# Reshaping a nanobody against a Burkholderiales XRE family regulator

A helical glutamate stands out at this site on the target, an XRE family transcriptional regulator from Burkholderiales. The starting nanobody touches both its charged side chain and its backbone.

Target: MREKRRATTLTRARAFGQRASDVRVDWFRLLDQLKDEGYSLYDVSFFTEIPKSTLIGYKNGSQPPYHQGLCLVQFWAEATGNGIADVPTVNQFSFMA

Starting nanobody: QVQLVESGGGLVQAGGSLRLSCTASGRTSSINSMAWFRQAPGKEREFLATVFLGSGREYYMDSVKGRFTISRDKGKNTVYLQMDSLKPEDTAVYYCTANVGKGGKYKYWGQGTQVTVSS

In silico complex, binder last:
């Protein structure tokens, strides 16, 4: 029955649907947007007190601990003039579509 | 499209205080932060302090932390630099600068105001 199959398909879609844990900050885009505003990684390091080498790691896919991530987002919002809700995000399942 | 005018410079004895002002005019709604730099003769321009106008957050170079205080008047697009415990080494031209969001860091500069600290 088509309705039965739609329900099964929808159930699978909800099982793979977006949850809060599936969406995370896009640290590469965040740092790239800061660079576009004139803030080098050295500048970001000064304002956030995160070592430049650590910021390079975040640009390359490492995940910051909670307090450093919050500090980066807050600085990004101030430096770019964006609201926190505008932070760049990535869905970990984006390559599956 | 943003104009910055510094004032408050002058001659002061070592150990004294001065308060610098910087007033922004023009398209001031785009300013997200304002900062102070200084330049002594024969030296490169040195960052001192900044304040972000939305959050009120202040950042200082270690060389002036505890002696200099940046502040703002929310109603006037004016920032101040209170300089206490002044030393002869603080003698310089002091510059105000502004960052606009999508316009880049430190795009607009004032003319500078001279601060001279005598021993």
């Amino acid at each position: 029955m088509r309705e039965k199959r739609r329900a099964t398909t929808l159930t699978r879609a909800r099982a793979f649907g977006q949850r809060a844990s599936d969406v995370r900050v896009d640290w590469f885009r965040l740092l790239d947007q800061l660079k576009d505003e004139g803030y080098s990684l050295y500048d970001v390091s000064f304002f956030t007190e995160i070592p430049k080498s650590t910021l390079i790691g975040y640009k390359n896919g490492s995940q910051p601990p909670y307090h450093q991530g919050l500090c980066l987002v807050q600085f990004w919002a101030e430096a770019t003039g964006n609201g926190i809700a505008d932070v760049p995000t990535v869905n970990q399942f984006s390559f599956m579509a | 499209q943003v104009q910055l005018v510094e004032s408050g410079g002058g001659l002061v004895q070592a150990g004294g205080s001065l308060r610098l002002s910087c007033t922004a005019s023009g398209r001031t709604s785009s300013i997200n932060s304002m900062a102070w730099f200084r330049q002594a003769p024969g030296k490169e321009r040195e960052f001192l302090a900044t304040v972000f106008l939305g959050s009120g957050r202040e950042y200082y170079m270690d060389s002036v932390k505890g002696r200099f205080t940046i502040s703002r008047d929310k109603g006037k697009n004016t920032v101040y630099l209170q300089m206490d415990s002044l030393k002869p080494e603080d003698t310089a031209v002091y510059y105000c600068t502004a960052n606009v969001g999508k316009g880049g860091k430190y795009k607009y500069w004032g003319q500078g105001t001279q601060v001279t600290v005598s021993s």

That glutamate, target E78, forms a salt bridge with binder R57 and hydrogen bonds with binder S55 and N32. Nearby, binder T50, F52 and Y59 surround target F47, while the binder's CDR3 loop reaches target E37, G38 and Y39.

All structures here are predicted, and the binding outcomes are computed from them, not measured. Numbering is sequential along each chain and follows no antibody scheme. Residues belong to the binder unless marked as the target's.

## Variant 1

Q: Could you assess whether K102R with Y106F, both in CDR3, makes a better or a worse binder?

A: A worse binder, by prediction, so the starting design remains the current lead. Position 102 keeps its backbone hydrogen bond to target E37. Y106 only grazes target F47, and phenylalanine, lacking the hydroxyl, finds no lasting partner. These small differences do not explain the loss.

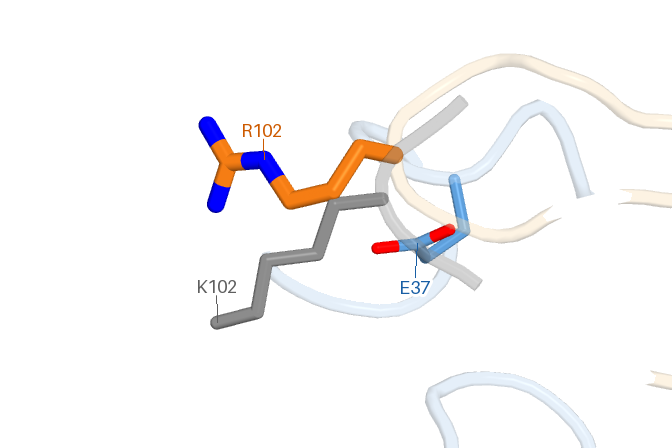
K102R beside target E37, with the old side chain gray, the new one orange and the target blue. These views use one predicted model apiece and draw its polar contacts as dashes; only those that persist from model to model count as bonds in the text.

## Variant 2

Q: Is N99H with Y106R, in CDR3, a gain or a loss for binding?

A: Seemingly a gain, as modelled, and both changes carry forward. N99 hydrogen-bonds to target Y39, whereas histidine rests against target Y39 and E37 and bonds to the latter's backbone. R106 leaves target F47 to lie against target D36 and E37, bonding to the D36 backbone. K105 loses its bonds to target E37 and G38.

Hydrogen-bond donors and a positive charge plausibly suit this acidic helix end, though neither change can be credited alone.

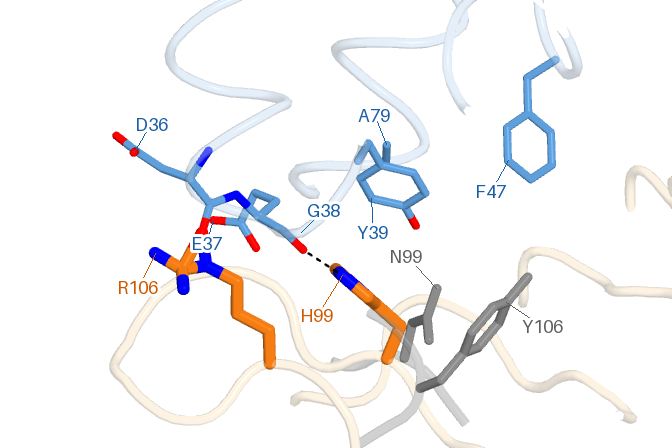
N99H and Y106R with target D36, E37, Y39 and F47.

## Variant 3

Q: How do S30G in CDR1, S55G in CDR2 and G101P in CDR3 affect affinity?

A: Predicted affinity increases, making this the current lead. Position 30 has no stable contact either way, and G55 gives up serine's hydrogen bond to target E78. Proline settles against target T80, which glycine only brushes. H99 gains a hydrogen bond to target E37 while leaving target Y39. Proline may also stiffen CDR3 usefully, but its effect is not isolated.

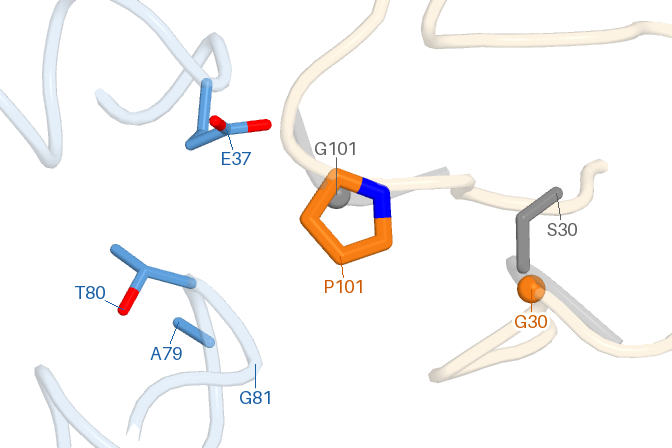
G101P and S30G with target E37, A79, T80 and G81.

## Variant 4

Q: By your best estimate, does combining N32M (CDR1), Y59I (CDR2) and K102L (CDR3) strengthen, weaken or preserve binding?

A: It weakens binding greatly, by this computed estimate, and is dropped. No reliable complex emerges, so only the old contacts offer clues. N32 hydrogen-bonds to the backbone of target E78 and A79, Y59 covers target F46 and F47, and K102 bonds to target N82. Hydrophobic replacements cannot reproduce those polar links, which may explain the loss.

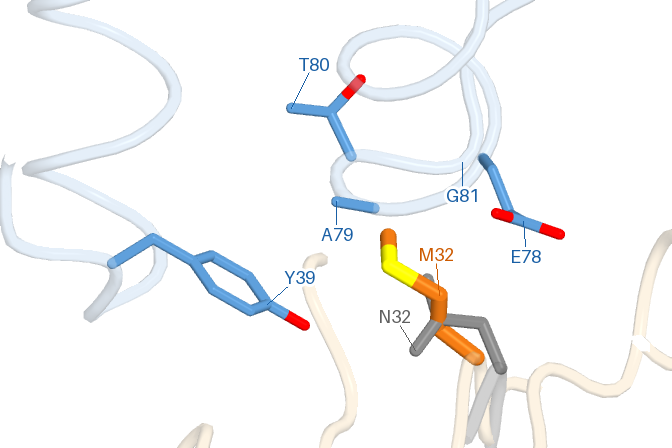
N32M, laid onto the earlier design's pose, near target E78, A79 and T80.

## Variant 5

Q: Does binding survive G55S in CDR2 and K102R in CDR3 intact?

A: Yes, it is predicted to stay about the same, and the current lead stands. Serine regains its hydrogen bond to target E78. Arginine keeps lysine's links to target E37 and N82 and adds bonds to the backbone of target T80 and G81. Such bonds may merely repay the cost of displacing water.

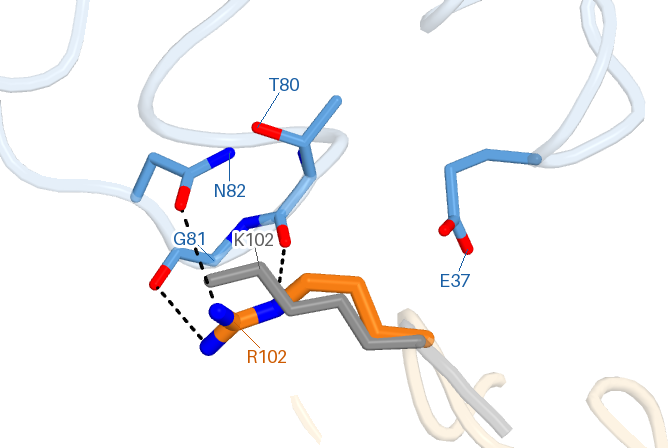
K102R with target E37, T80, G81 and N82.

## Variant 6

Q: Is H99V with V100I, in CDR3, something I'd regret ordering?

A: Probably; predicted binding gets far worse, and neither change is kept. The nanobody cannot be placed with confidence. Valine cannot replace the histidine side chain's hydrogen bonding to target E37, a likely cost. V100 only skims that glutamate, but the larger isoleucine could disturb the loop.

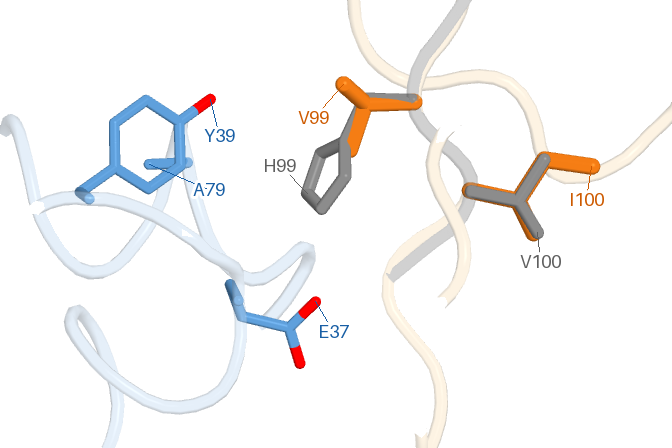
H99V and V100I, laid onto the earlier design's pose, with target E37, Y39 and A79.

## Variant 7

Q: Do S33H in CDR1, plus P101L and R106Q in CDR3, make a better or a worse binder?

A: A far worse one, as computed, so the current lead stays. The new contacts are uncertain. Neutral glutamine cannot keep the salt bridge R106 makes with target E37, leucine removes the rigid ring resting on target T80, and histidine adds bulk beside target Y39. Any of these could contribute.

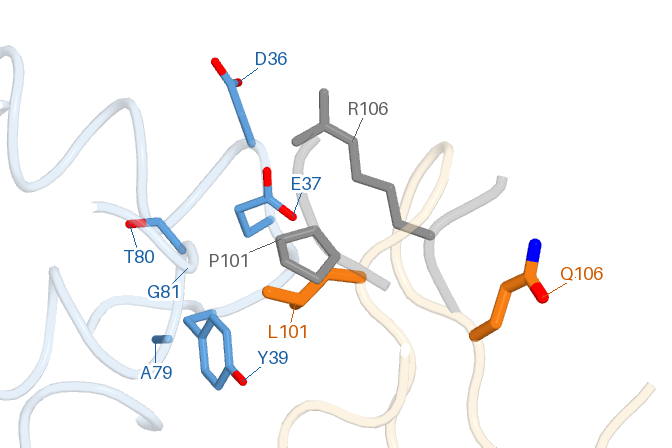
P101L and R106Q with target D36, E37 and T80.

## Variant 8

Q: Would you call F52W and Y59F in CDR2, with R106F in CDR3, a gain or a loss?

A: A large predicted loss, and the variant is set aside. No dependable binding geometry appears. F52 nestles among target F47, F75, E78 and A79, where tryptophan may be too large. Y59, on target F46 and F47, loses only its hydroxyl, while F106 offers target E37 no opposing charge.

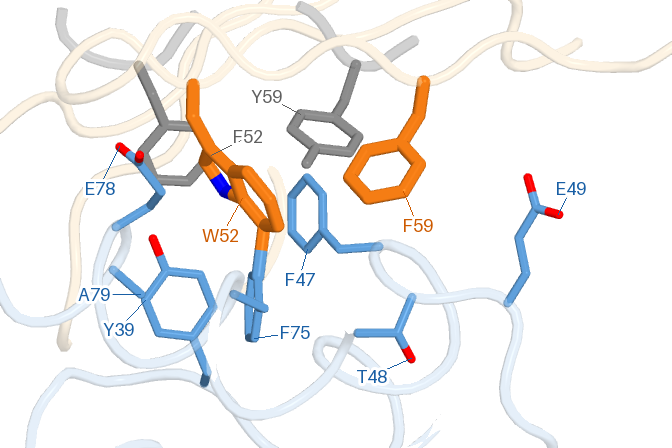
F52W and Y59F with target F47, F75, E78 and A79.

## Variant 9

Q: What is the effect on affinity of S33W (CDR1), F52D (CDR2) and H99R (CDR3)?

A: Modelled affinity decreases sharply, and nothing carries forward. Without a trustworthy complex, the reasons are conjecture. Aspartate would put a negative charge on a largely hydrophobic patch beside target E78. Tryptophan may crowd target Y39, and arginine may not fit where histidine meets target E37.

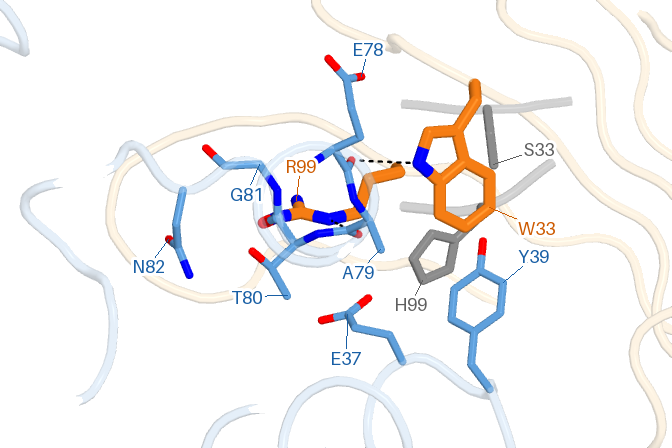
H99R and S33W with target E37, Y39, E78 and A79.

## Variant 10

Q: Does G54R in CDR2, with K102R and K107Y in CDR3, strengthen, weaken or preserve binding?

A: It strengthens binding, by this prediction, and becomes the current lead. G54 and K107 have no regular partners, whereas R54 hydrogen-bonds to the backbone of target G81 and Y107 lies against target E37, bonding to its backbone. R102 adds a bond to the backbone of target T80. Meanwhile, F52 slips off target F47 and F75, and Y59 trades target F46 for a bond to target E78.

Arginine's reach suits a loop's exposed carbonyls. Since K102R accompanies no gain in variants 1 and 5, the other changes seem likelier contributors.

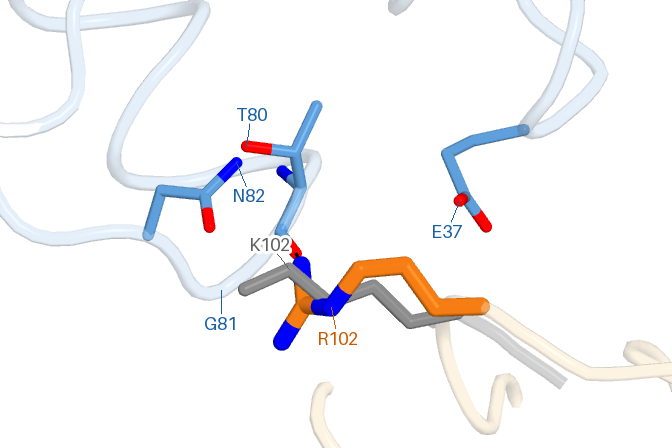
K102R alongside target E37, T80, G81 and N82.

## Variant 11

Q: Does binding come through T50V and Y59Q, both in CDR2, intact?

A: Yes, and it is predicted to improve, so both join the current lead. Valine keeps threonine's contact with target F47, swapping a hydroxyl for a methyl that may better suit the ring. Q59 loses tyrosine's bond to target E78 but lies across both target F46 and F47. F52 regains target F47, and R57 bonds to that residue's backbone, suggesting a closer fit overall.

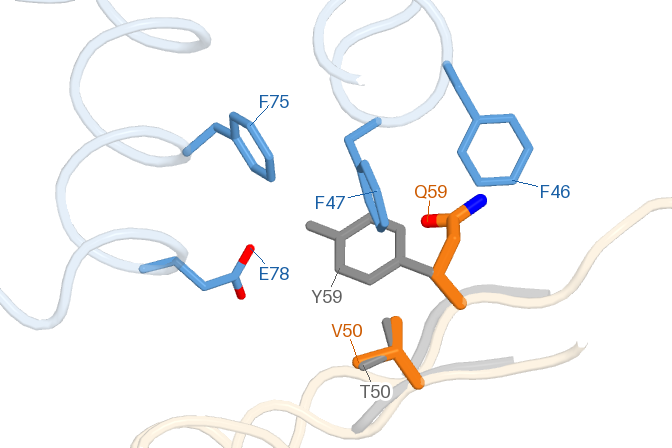
Y59Q and T50V with target F46, F47, F75 and E78.

## Variant 12

Q: Would I regret ordering V50Y and R57N in CDR2 with R106S in CDR3?

A: Probably; expected binding is much poorer, and the current lead holds. The pose becomes uncertain. The short, neutral replacements forfeit the salt bridges from R57 to target E78 and from R106 to target E37, and tyrosine may overfill valine's space against target F47.

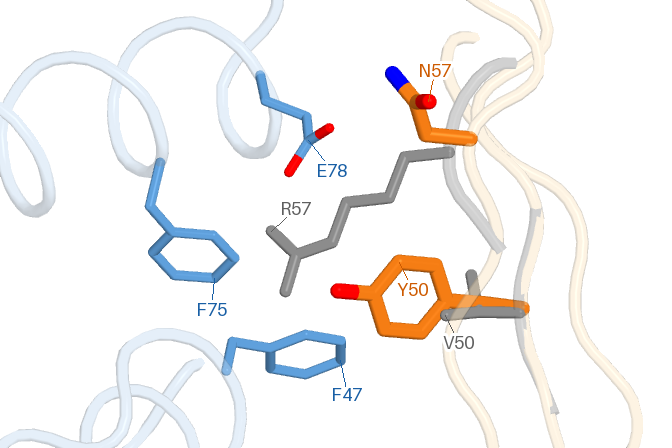
R57N and V50Y, laid onto the earlier design's pose, with target F47, F75 and E78.

## Variant 13

Q: Is the binder better or worse with S33T (CDR1), F52Y (CDR2) and Y107F (CDR3)?

A: Far worse, by prediction, so all are discarded. Although the changes are conservative, no convincing complex results. F107 lacks the hydroxyl that presumably bonds to the backbone of target E37. Y52 may bury a hydroxyl near target F47 and A79, and T33 adds a methyl beside target Y39. Their effects cannot be separated.

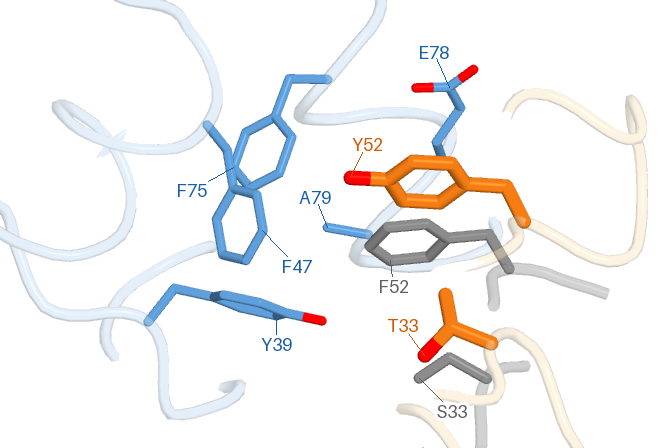
F52Y and S33T with target Y39, F47, E78 and A79.

## Variant 14

Q: Is N32E in CDR1 with F52W in CDR2 a gain or a loss, in your view?

A: Seemingly a heavy loss, as modelled, and neither is adopted. The nanobody's placement is unresolved. Glutamate cannot donate asparagine's hydrogen bonds to the backbone of target E78 and A79, and may be repelled by this acidic surface. Tryptophan may again crowd the patch around target F47, though it is not tested alone.

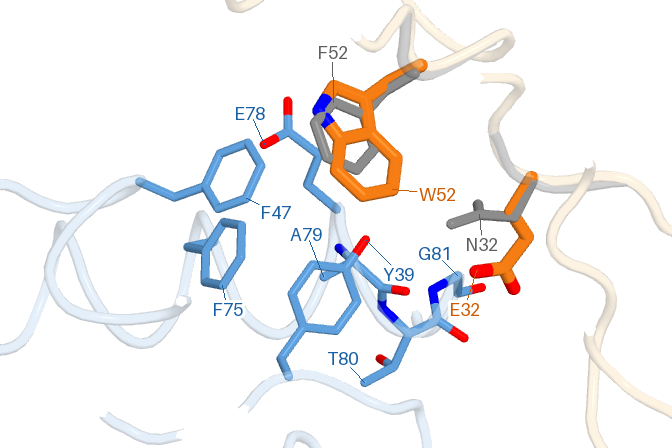
F52W and N32E, laid onto the earlier design's pose, with target F47, E78 and A79.

## Variant 15

Q: How do H99N and R106S, in CDR3, affect affinity?

A: Computed affinity falls steeply, leaving the current lead in place. H99 and R106 both grip target E37, but N99 merely brushes target A79 and S106 has no persistent partner. Asparagine is the starting residue at 99, so the loss probably reflects surrendered contacts more than a clash.

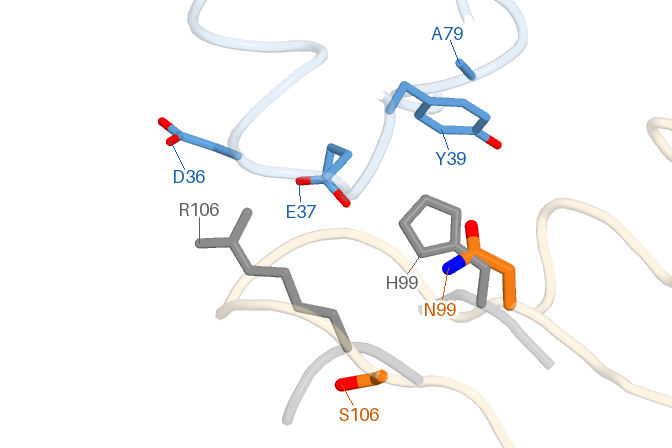
H99N and R106S with target D36, E37, Y39 and A79.

## Variant 16

Q: Do R54Y and Q59K in CDR2, with H99Y in CDR3, strengthen, weaken or preserve binding?

A: They weaken it severely, by this prediction, and are not retained. No credible pose shows the new contacts. Tyrosine is unlikely to match R54, which in the current lead bonds to the backbone of target A77, G81 and N82. Lysine brings a charge to target F46 and F47, and Y99 may be too bulky beside target E37.

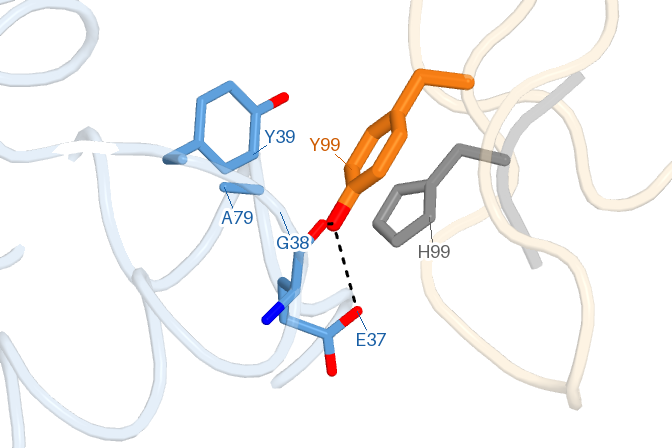
H99Y with target E37, G38, Y39 and A79.

## What this target wants

The best design is variant 11, predicted to bind far better than the start. It carries S30G, T50V, G54R, S55G, Y59Q, N99H, G101P, K102R, Y106R and K107Y.

Final nanobody: QVQLVESGGGLVQAGGSLRLSCTASGRTSGINSMAWFRQAPGKEREFLAVVFLRGGREQYMDSVKGRFTISRDKGKNTVYLQMDSLKPEDTAVYYCTAHVPRGGKRYYWGQGTQVTVSS

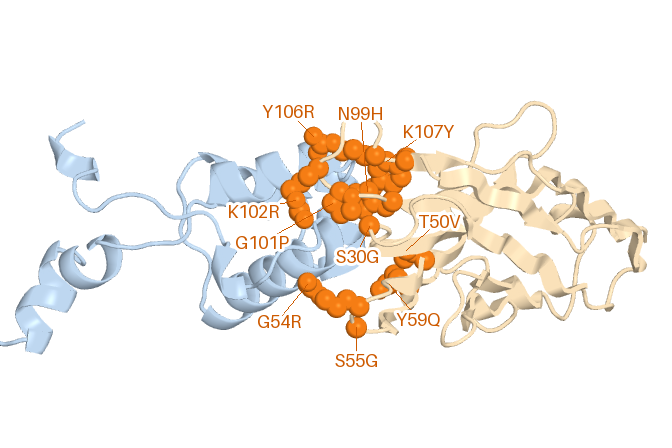
The whole final complex, with the target pale blue, the binder pale orange and side chains that differ from the start as orange spheres.

The predictions favor hydrogen-bond donors and positive charge around the target's glutamates: H99, R106 and Y107 at target E37, and N32 and R57 at target E78. Over target F46 and F47, they favor uncharged, well-fitting side chains: V50, F52 and Q59, supported by the binder's framework F47 and M61. Along target T80 to N82, P101 supplies a compact ring, while R54 and R102 reach the backbone.

They disfavor variants that replace N32, H99 or R106, or that make F52 larger or more polar. Because every variant combines changes, these preferences are inferences from groups of substitutions.